Side-chain substitutions in a minibinder against a Pseudomonas DUF1652 protein

The target was a DUF1652 domain-containing protein from Pseudomonas: MMTISFQEARQIIELSFVPLACECKEEEQGITVRLFHAQSGEPQLVVTAIAPERYASIRAISQLVLEIRQELSVAKLRKQMSYSL

The starting design was a minibinder of 94 residues: SYKVVELPEEDKKFLEKLFGKGVKAKVSKNLASFQFYDKKRKQYLLMVVDLGDEPIEIHFFPLNPKDPEAYRKKGKKYADEIKKIAKRLRAKLN

The site was mostly helical. One stretch of the target presented Glu8, Gln11, Ile12 and Leu15, flanked by the loop residues Ile4 and Val18, and another presented Ile58, Ile61 and Ser62. The binder covered the nonpolar part of this surface with strand residues, including Leu31, Tyr44, Leu46, Val48 and Phe61. Its Tyr2 and Ser33 formed hydrogen bonds to target Gln11, and its Ser28 to target Glu8.

All structures and binding outcomes described here were computed, and none was measured. Each trial made one substitution in the reference, meaning the best design up to that point.

Trial 1 tested L63V, which was predicted to be neutral for binding. Leu63, in a binder loop, had no steady contact with the target, whereas the shorter valine rested against target Leu66. This new nonpolar contact brought no evident advantage, and the starting design remained the reference.

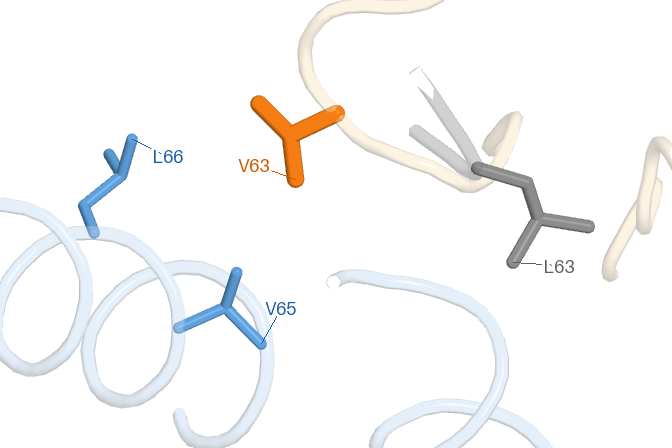
L63V near target Val65 and Leu66, with the old binder laid onto the new pose, the old side chain in gray, the new one in orange and target residues in blue. Dashes in these pictures mark polar contacts in a single prediction; the description keeps to bonds found in a majority of the models.

In trial 2, the binder bearing L46F was expected to hold the target less well than the reference. Leu46, on the third strand, had lain against target Ile12 and Leu15. With phenylalanine, the binder could not be placed reliably, so there were no new contacts to compare. The ring may have been too bulky for the space.

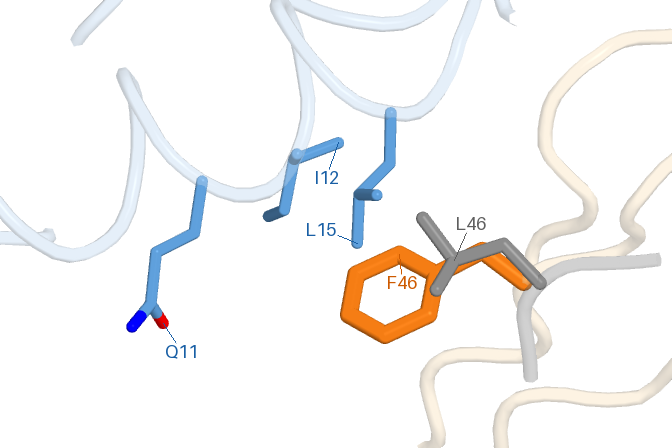
L46F beside target Gln11, Ile12 and Leu15.

The binding outlook for Y2K, in trial 3, was computed to be about the same as for the reference. Tyr2, in a loop at the binder's N-terminus, had both leaned on target Gln11 and hydrogen-bonded to it. Lysine kept the packing without the bond, which suggested that a long, flexible chain could stand in for the ring. The reference was unchanged.

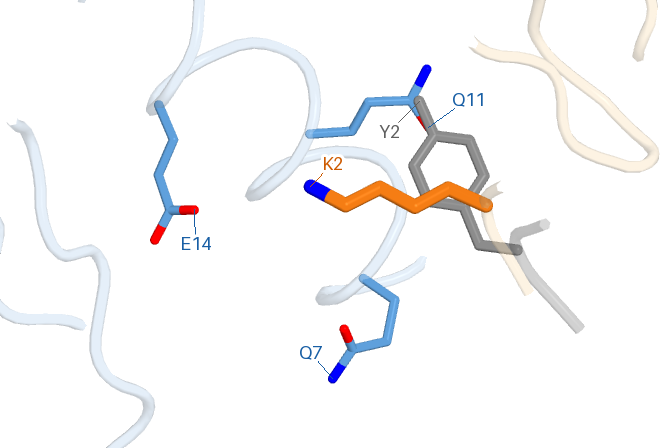
Y2K with target Gln7, Gln11 and Glu14.

Following D53S, in trial 4, predicted binding was enhanced. The loop residue Asp53 had only grazed target Met2, and serine made no lasting contact, so the local contacts did not explain the gain. Elsewhere, binder Leu63 settled against target Ser62 and Leu66, while binder Phe61 left Ser62. D53S was carried forward in the new reference.

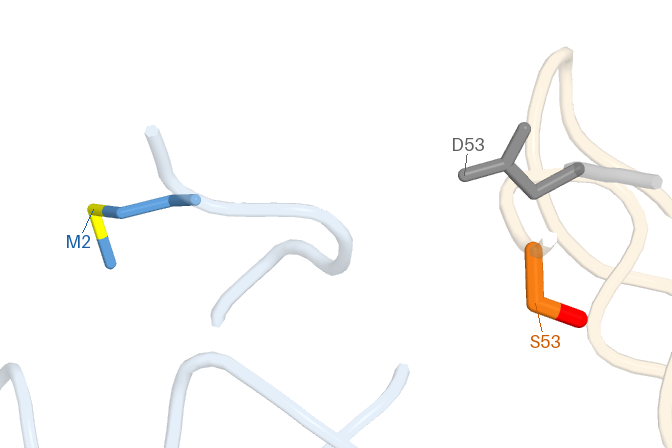
D53S and target Met2.

According to the model, Y2F in trial 5 probably lowered affinity. In the new reference, Tyr2 lay along target Gln7, Glu8 and Gln11 and hydrogen-bonded to Gln11. Phenylalanine, which lacks the hydroxyl, touched Glu8, Gln11 and Ile12 without that bond, and binder Ser33 also lost its bond to Gln11. A wholly nonpolar ring seemed a poorer match for this largely polar patch.

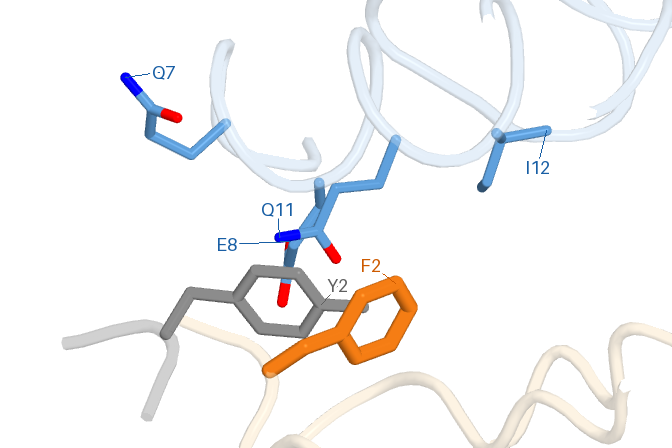
Y2F among target Gln7, Glu8, Gln11 and Ile12.

As far as modelled binding went, L31A in trial 6 was detrimental. Leu31, on the second strand, had rested against target Glu8, whereas alanine only just reached Ile58. The binder shifted, and its Tyr2 and Ser33 both lost their hydrogen bonds to target Gln11. The bulk of leucine may therefore have helped to position other parts of the interface.

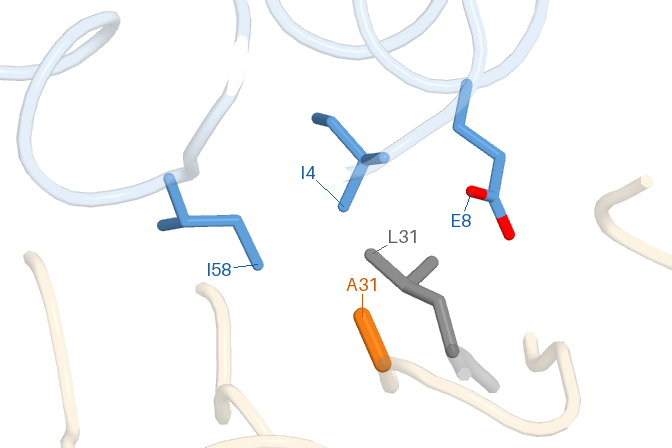
L31A with target Ile4, Glu8 and Ile58.

In trial 7, the binder carrying Y2H was predicted to bind less well than the reference. Histidine merely brushed target Gln7 and Glu8 and reproduced neither the packing nor the hydrogen bond of tyrosine at Gln11. Although polar, its smaller ring apparently could not span the same surface.

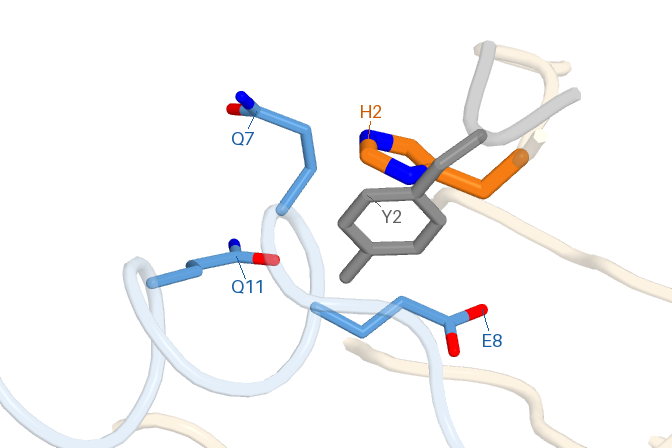
Y2H near target Gln7, Glu8 and Gln11.

For L46N, in trial 8, the computed binding outlook was unfavorable. Leucine had covered target Gln11, Ile12 and Leu15, but asparagine retained only Leu15. The pose moved, and the hydrogen bonds from binder Tyr2 and Ser33 to target Gln11 disappeared. An amide is costly to bury without a bonding partner, which probably made it a poor fit against these aliphatic residues.

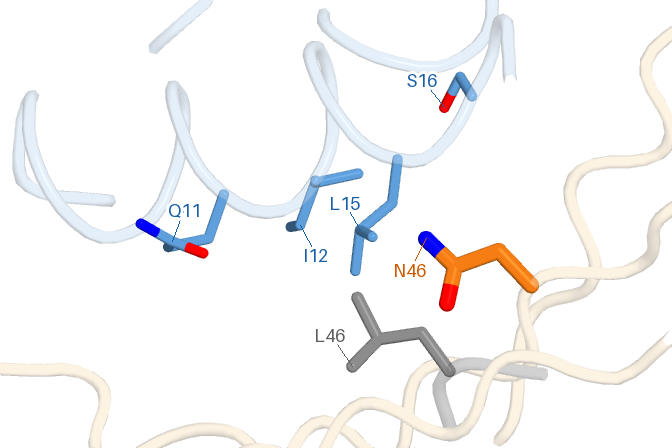
L46N alongside target Gln11, Ile12, Leu15 and Ser16.

After K26E was introduced in trial 9, predicted binding was reduced. This first-strand position made only marginal contact with target Gln11 as either lysine or glutamate. Nevertheless, the binder moved, losing the bond from its Ser33 and the packing of its Leu46 at Gln11. Reversing the charge near an acidic stretch of the target may have been responsible, although no direct contact showed this.

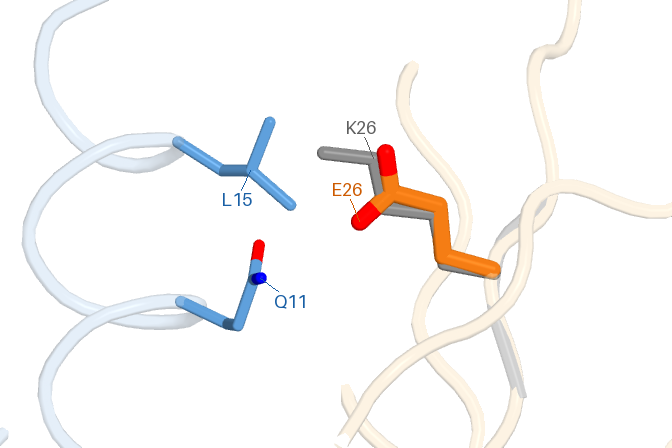
K26E with target Gln11 and Leu15, the old binder superimposed on the new pose.

By the model's estimate, Y2M in trial 10 raised affinity greatly. Where tyrosine had lain over target Gln7, Glu8 and Gln11, methionine packed against Gln11 and Ile12 and hydrogen-bonded to Gln11 through the backbone. Its flexible, nonpolar chain plausibly reached Ile12 while leaving room for that bond.

The pose also changed. Binder Tyr44 gained target Val18 and Pro19, and binder Phe61 gained Ile61, while binder Ser33 lost its bond to Gln11 and binder Leu46 left Gln11 and Ile12. The benefit may thus have come partly from the new seating as a whole. The design with D53S and Y2M became the reference.

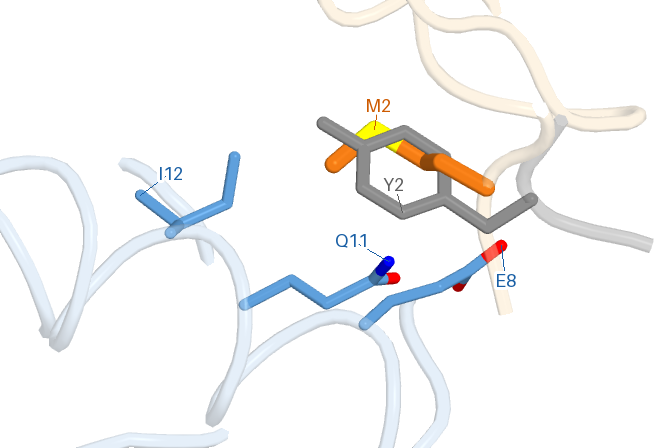
Y2M with target Glu8, Gln11 and Ile12, the old binder superimposed on the new pose.

In terms of predicted binding, L63S in trial 11 was beneficial. Leu63 had by now come to lie against target Phe17 and Val18. Serine gave up those contacts and made a backbone hydrogen bond to target Arg69. Binder Pro65 also met Arg69, and binder Leu46 reached Ser16. A small side chain may have let the loop approach the arginine, something not seen with valine in the earlier pose. L63S joined the reference.

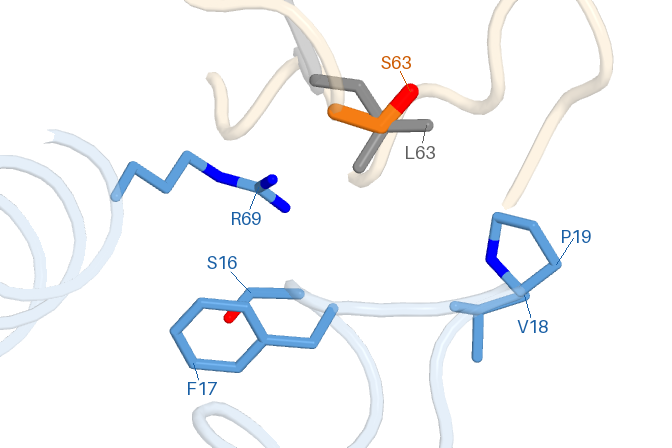
L63S with target Ser16, Phe17, Val18, Pro19 and Arg69.

In trial 12, the binder bearing the reversion M2Y was expected to bind far more weakly than the reference. Tyrosine touched target Glu8 and Gln11 but lacked the Ile12 contact and the backbone hydrogen bond of methionine. Binder His59 also parted from target Arg59. The preference for methionine therefore held with either leucine or serine at position 63.

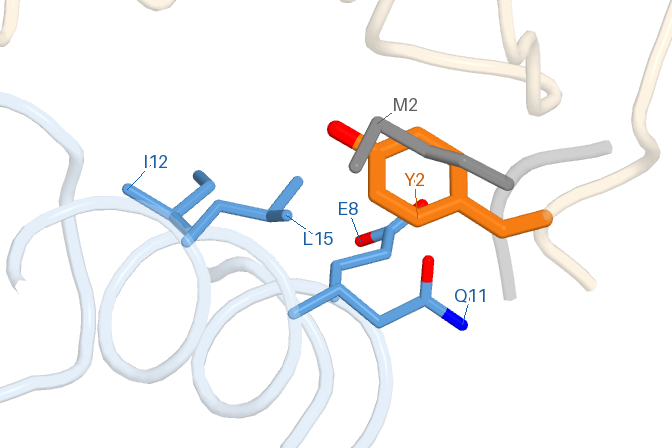
M2Y beside target Glu8, Gln11, Ile12 and Leu15.

The modelled outlook for L46I, in trial 13, was strongly negative. Leucine had contacted target Leu15 and Ser16, and its isomer kept only Leu15. Losses spread across the interface, as binder Met2, Tyr44 and Phe61 separated from target Ile12, Pro19 and Ser16, respectively. Isoleucine is similarly hydrophobic but branches closer to the backbone, so shape was the likely cause.

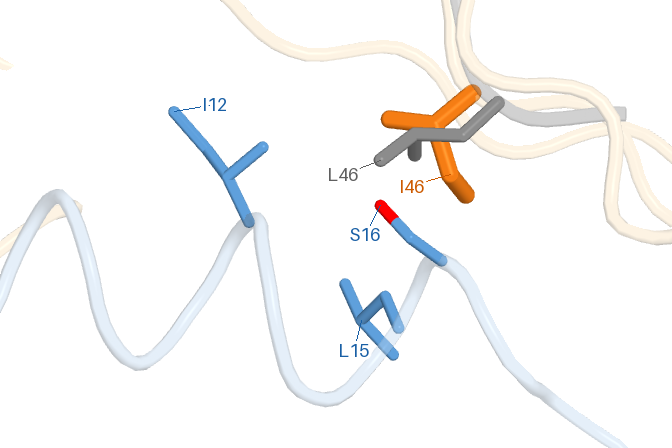
L46I with target Ile12, Leu15 and Ser16.

Following L46K, in trial 14, computed binding fell sharply. Lysine lay against target Ile12 and Leu15 in place of Leu15 and Ser16, and binder Met2 lost its hold on Gln11 and Ile12, backbone bond included, touching Glu8 instead. A charged group was probably hard to accommodate on this nonpolar patch, and leucine was retained.

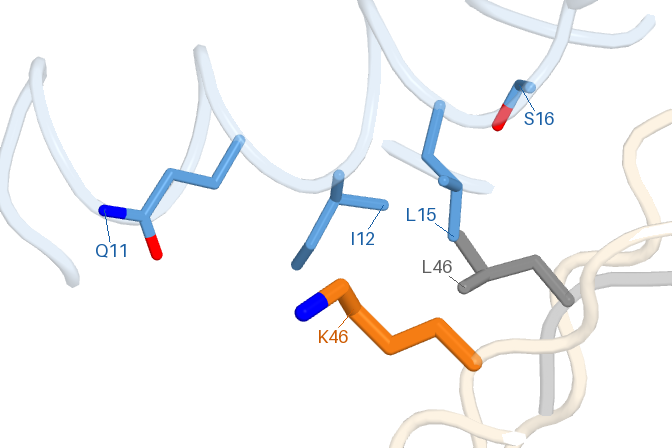
L46K among target Gln11, Ile12, Leu15 and Ser16.

The model indicated that E57F, in trial 15, probably lowered affinity. Glu57, on the fourth strand, had formed a salt bridge with target Arg59, whereas phenylalanine scarcely reached it. An aromatic ring can stack on arginine, but here it appeared to offer little in exchange for the lost charge pair.

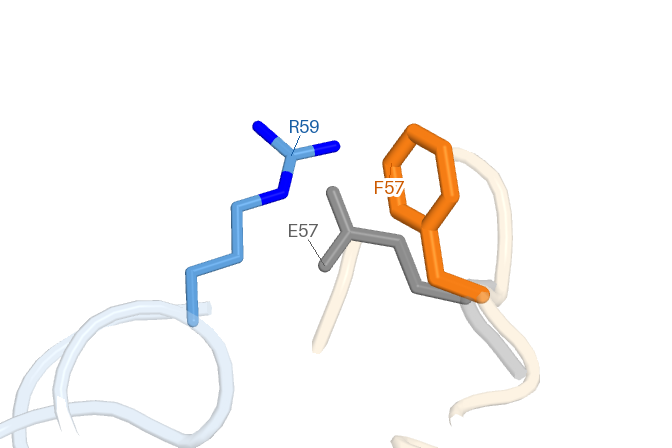
E57F and target Arg59.

Where predicted binding was concerned, H59D in trial 16 was highly detrimental. His59, also on the fourth strand, had packed against target Ile58 and Arg59. Aspartate kept only Ile58 and formed no salt bridge with the arginine. Binder Met2, Leu31 and Tyr44 each lost nonpolar packing, and a new hydrogen bond from binder Arg72 to target Ser62 did not compensate. The short carboxylate may have been left unpaired beside a hydrophobic residue.

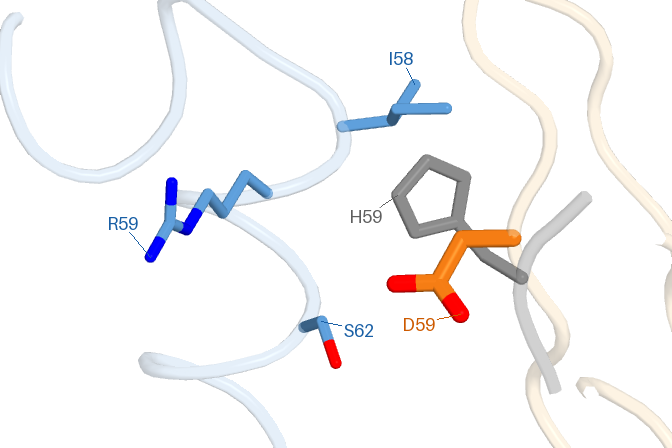
H59D near target Ile58, Arg59 and Ser62.

In trial 17, the binder with L31E was predicted to hold the target far less well than the reference. Leu31 had nestled among target Ile4, Glu8 and Ile58. Glutamate gave up this packing and brought a negative charge close to that of Glu8, while binder Met2 came away from Gln11 and Ile12. Repulsion probably compounded the loss of nonpolar bulk already seen with alanine.

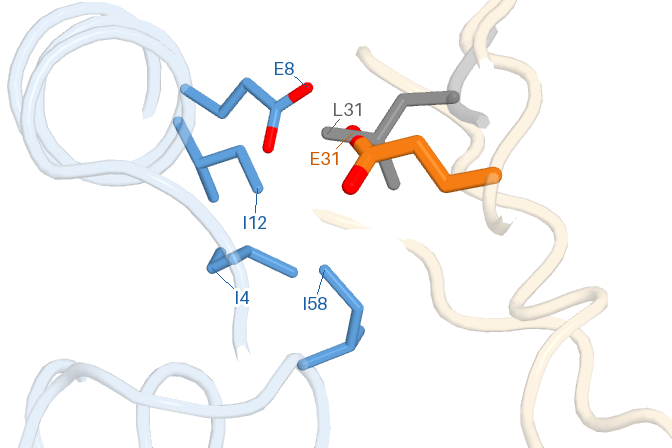
L31E with target Ile4, Glu8, Ile12 and Ile58.

The best design overall carried Y2M, D53S and L63S. It ranked far above the starting design in predicted binding, and its interface was modelled with confidence.

Its sequence was: SMKVVELPEEDKKFLEKLFGKGVKAKVSKNLASFQFYDKKRKQYLLMVVDLGSEPIEIHFFPSNPKDPEAYRKKGKKYADEIKKIAKRLRAKLN

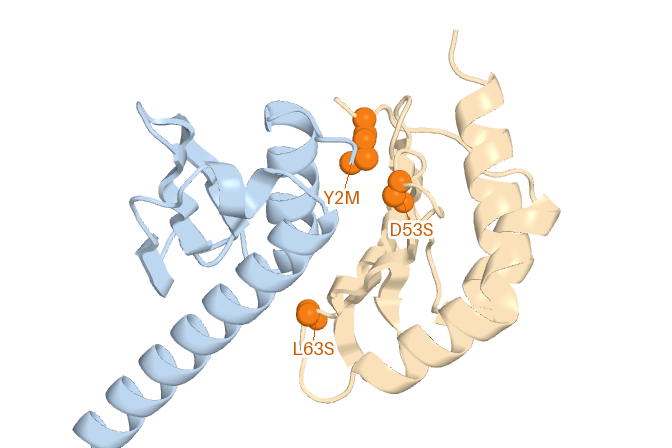
The whole final complex, with the target in pale blue, the binder in pale orange and the side chains that differ from the start as orange spheres.

Taken together, the predictions favored a binder that laid closely fitted nonpolar side chains across the target's helices. Leucine was preferred at binder position 31, against target Ile4, Glu8 and Ile58, and at position 46, against Leu15 and Ser16. Binder Phe61 spanned both helical stretches, Val48 met target Ile12 and Ile58, and Tyr44 covered target Val18 and Pro19, although these positions were never varied.

Around this core, the predictions favored flexible, nonpolar methionine at position 2 for target Gln11 and Ile12, glutamate at 57 to pair with Arg59, and histidine at 59 to cover Ile58 and Arg59. Small serines were preferred at 63, beside target Arg69, and, for less clear reasons, at 53. The choices they disfavored were a ring in place of methionine at 2, alanine at 31, an acidic residue at 26, 31 or 59, loss of the salt bridge at 57, and an aromatic, polar, charged or beta-branched replacement for leucine at 46.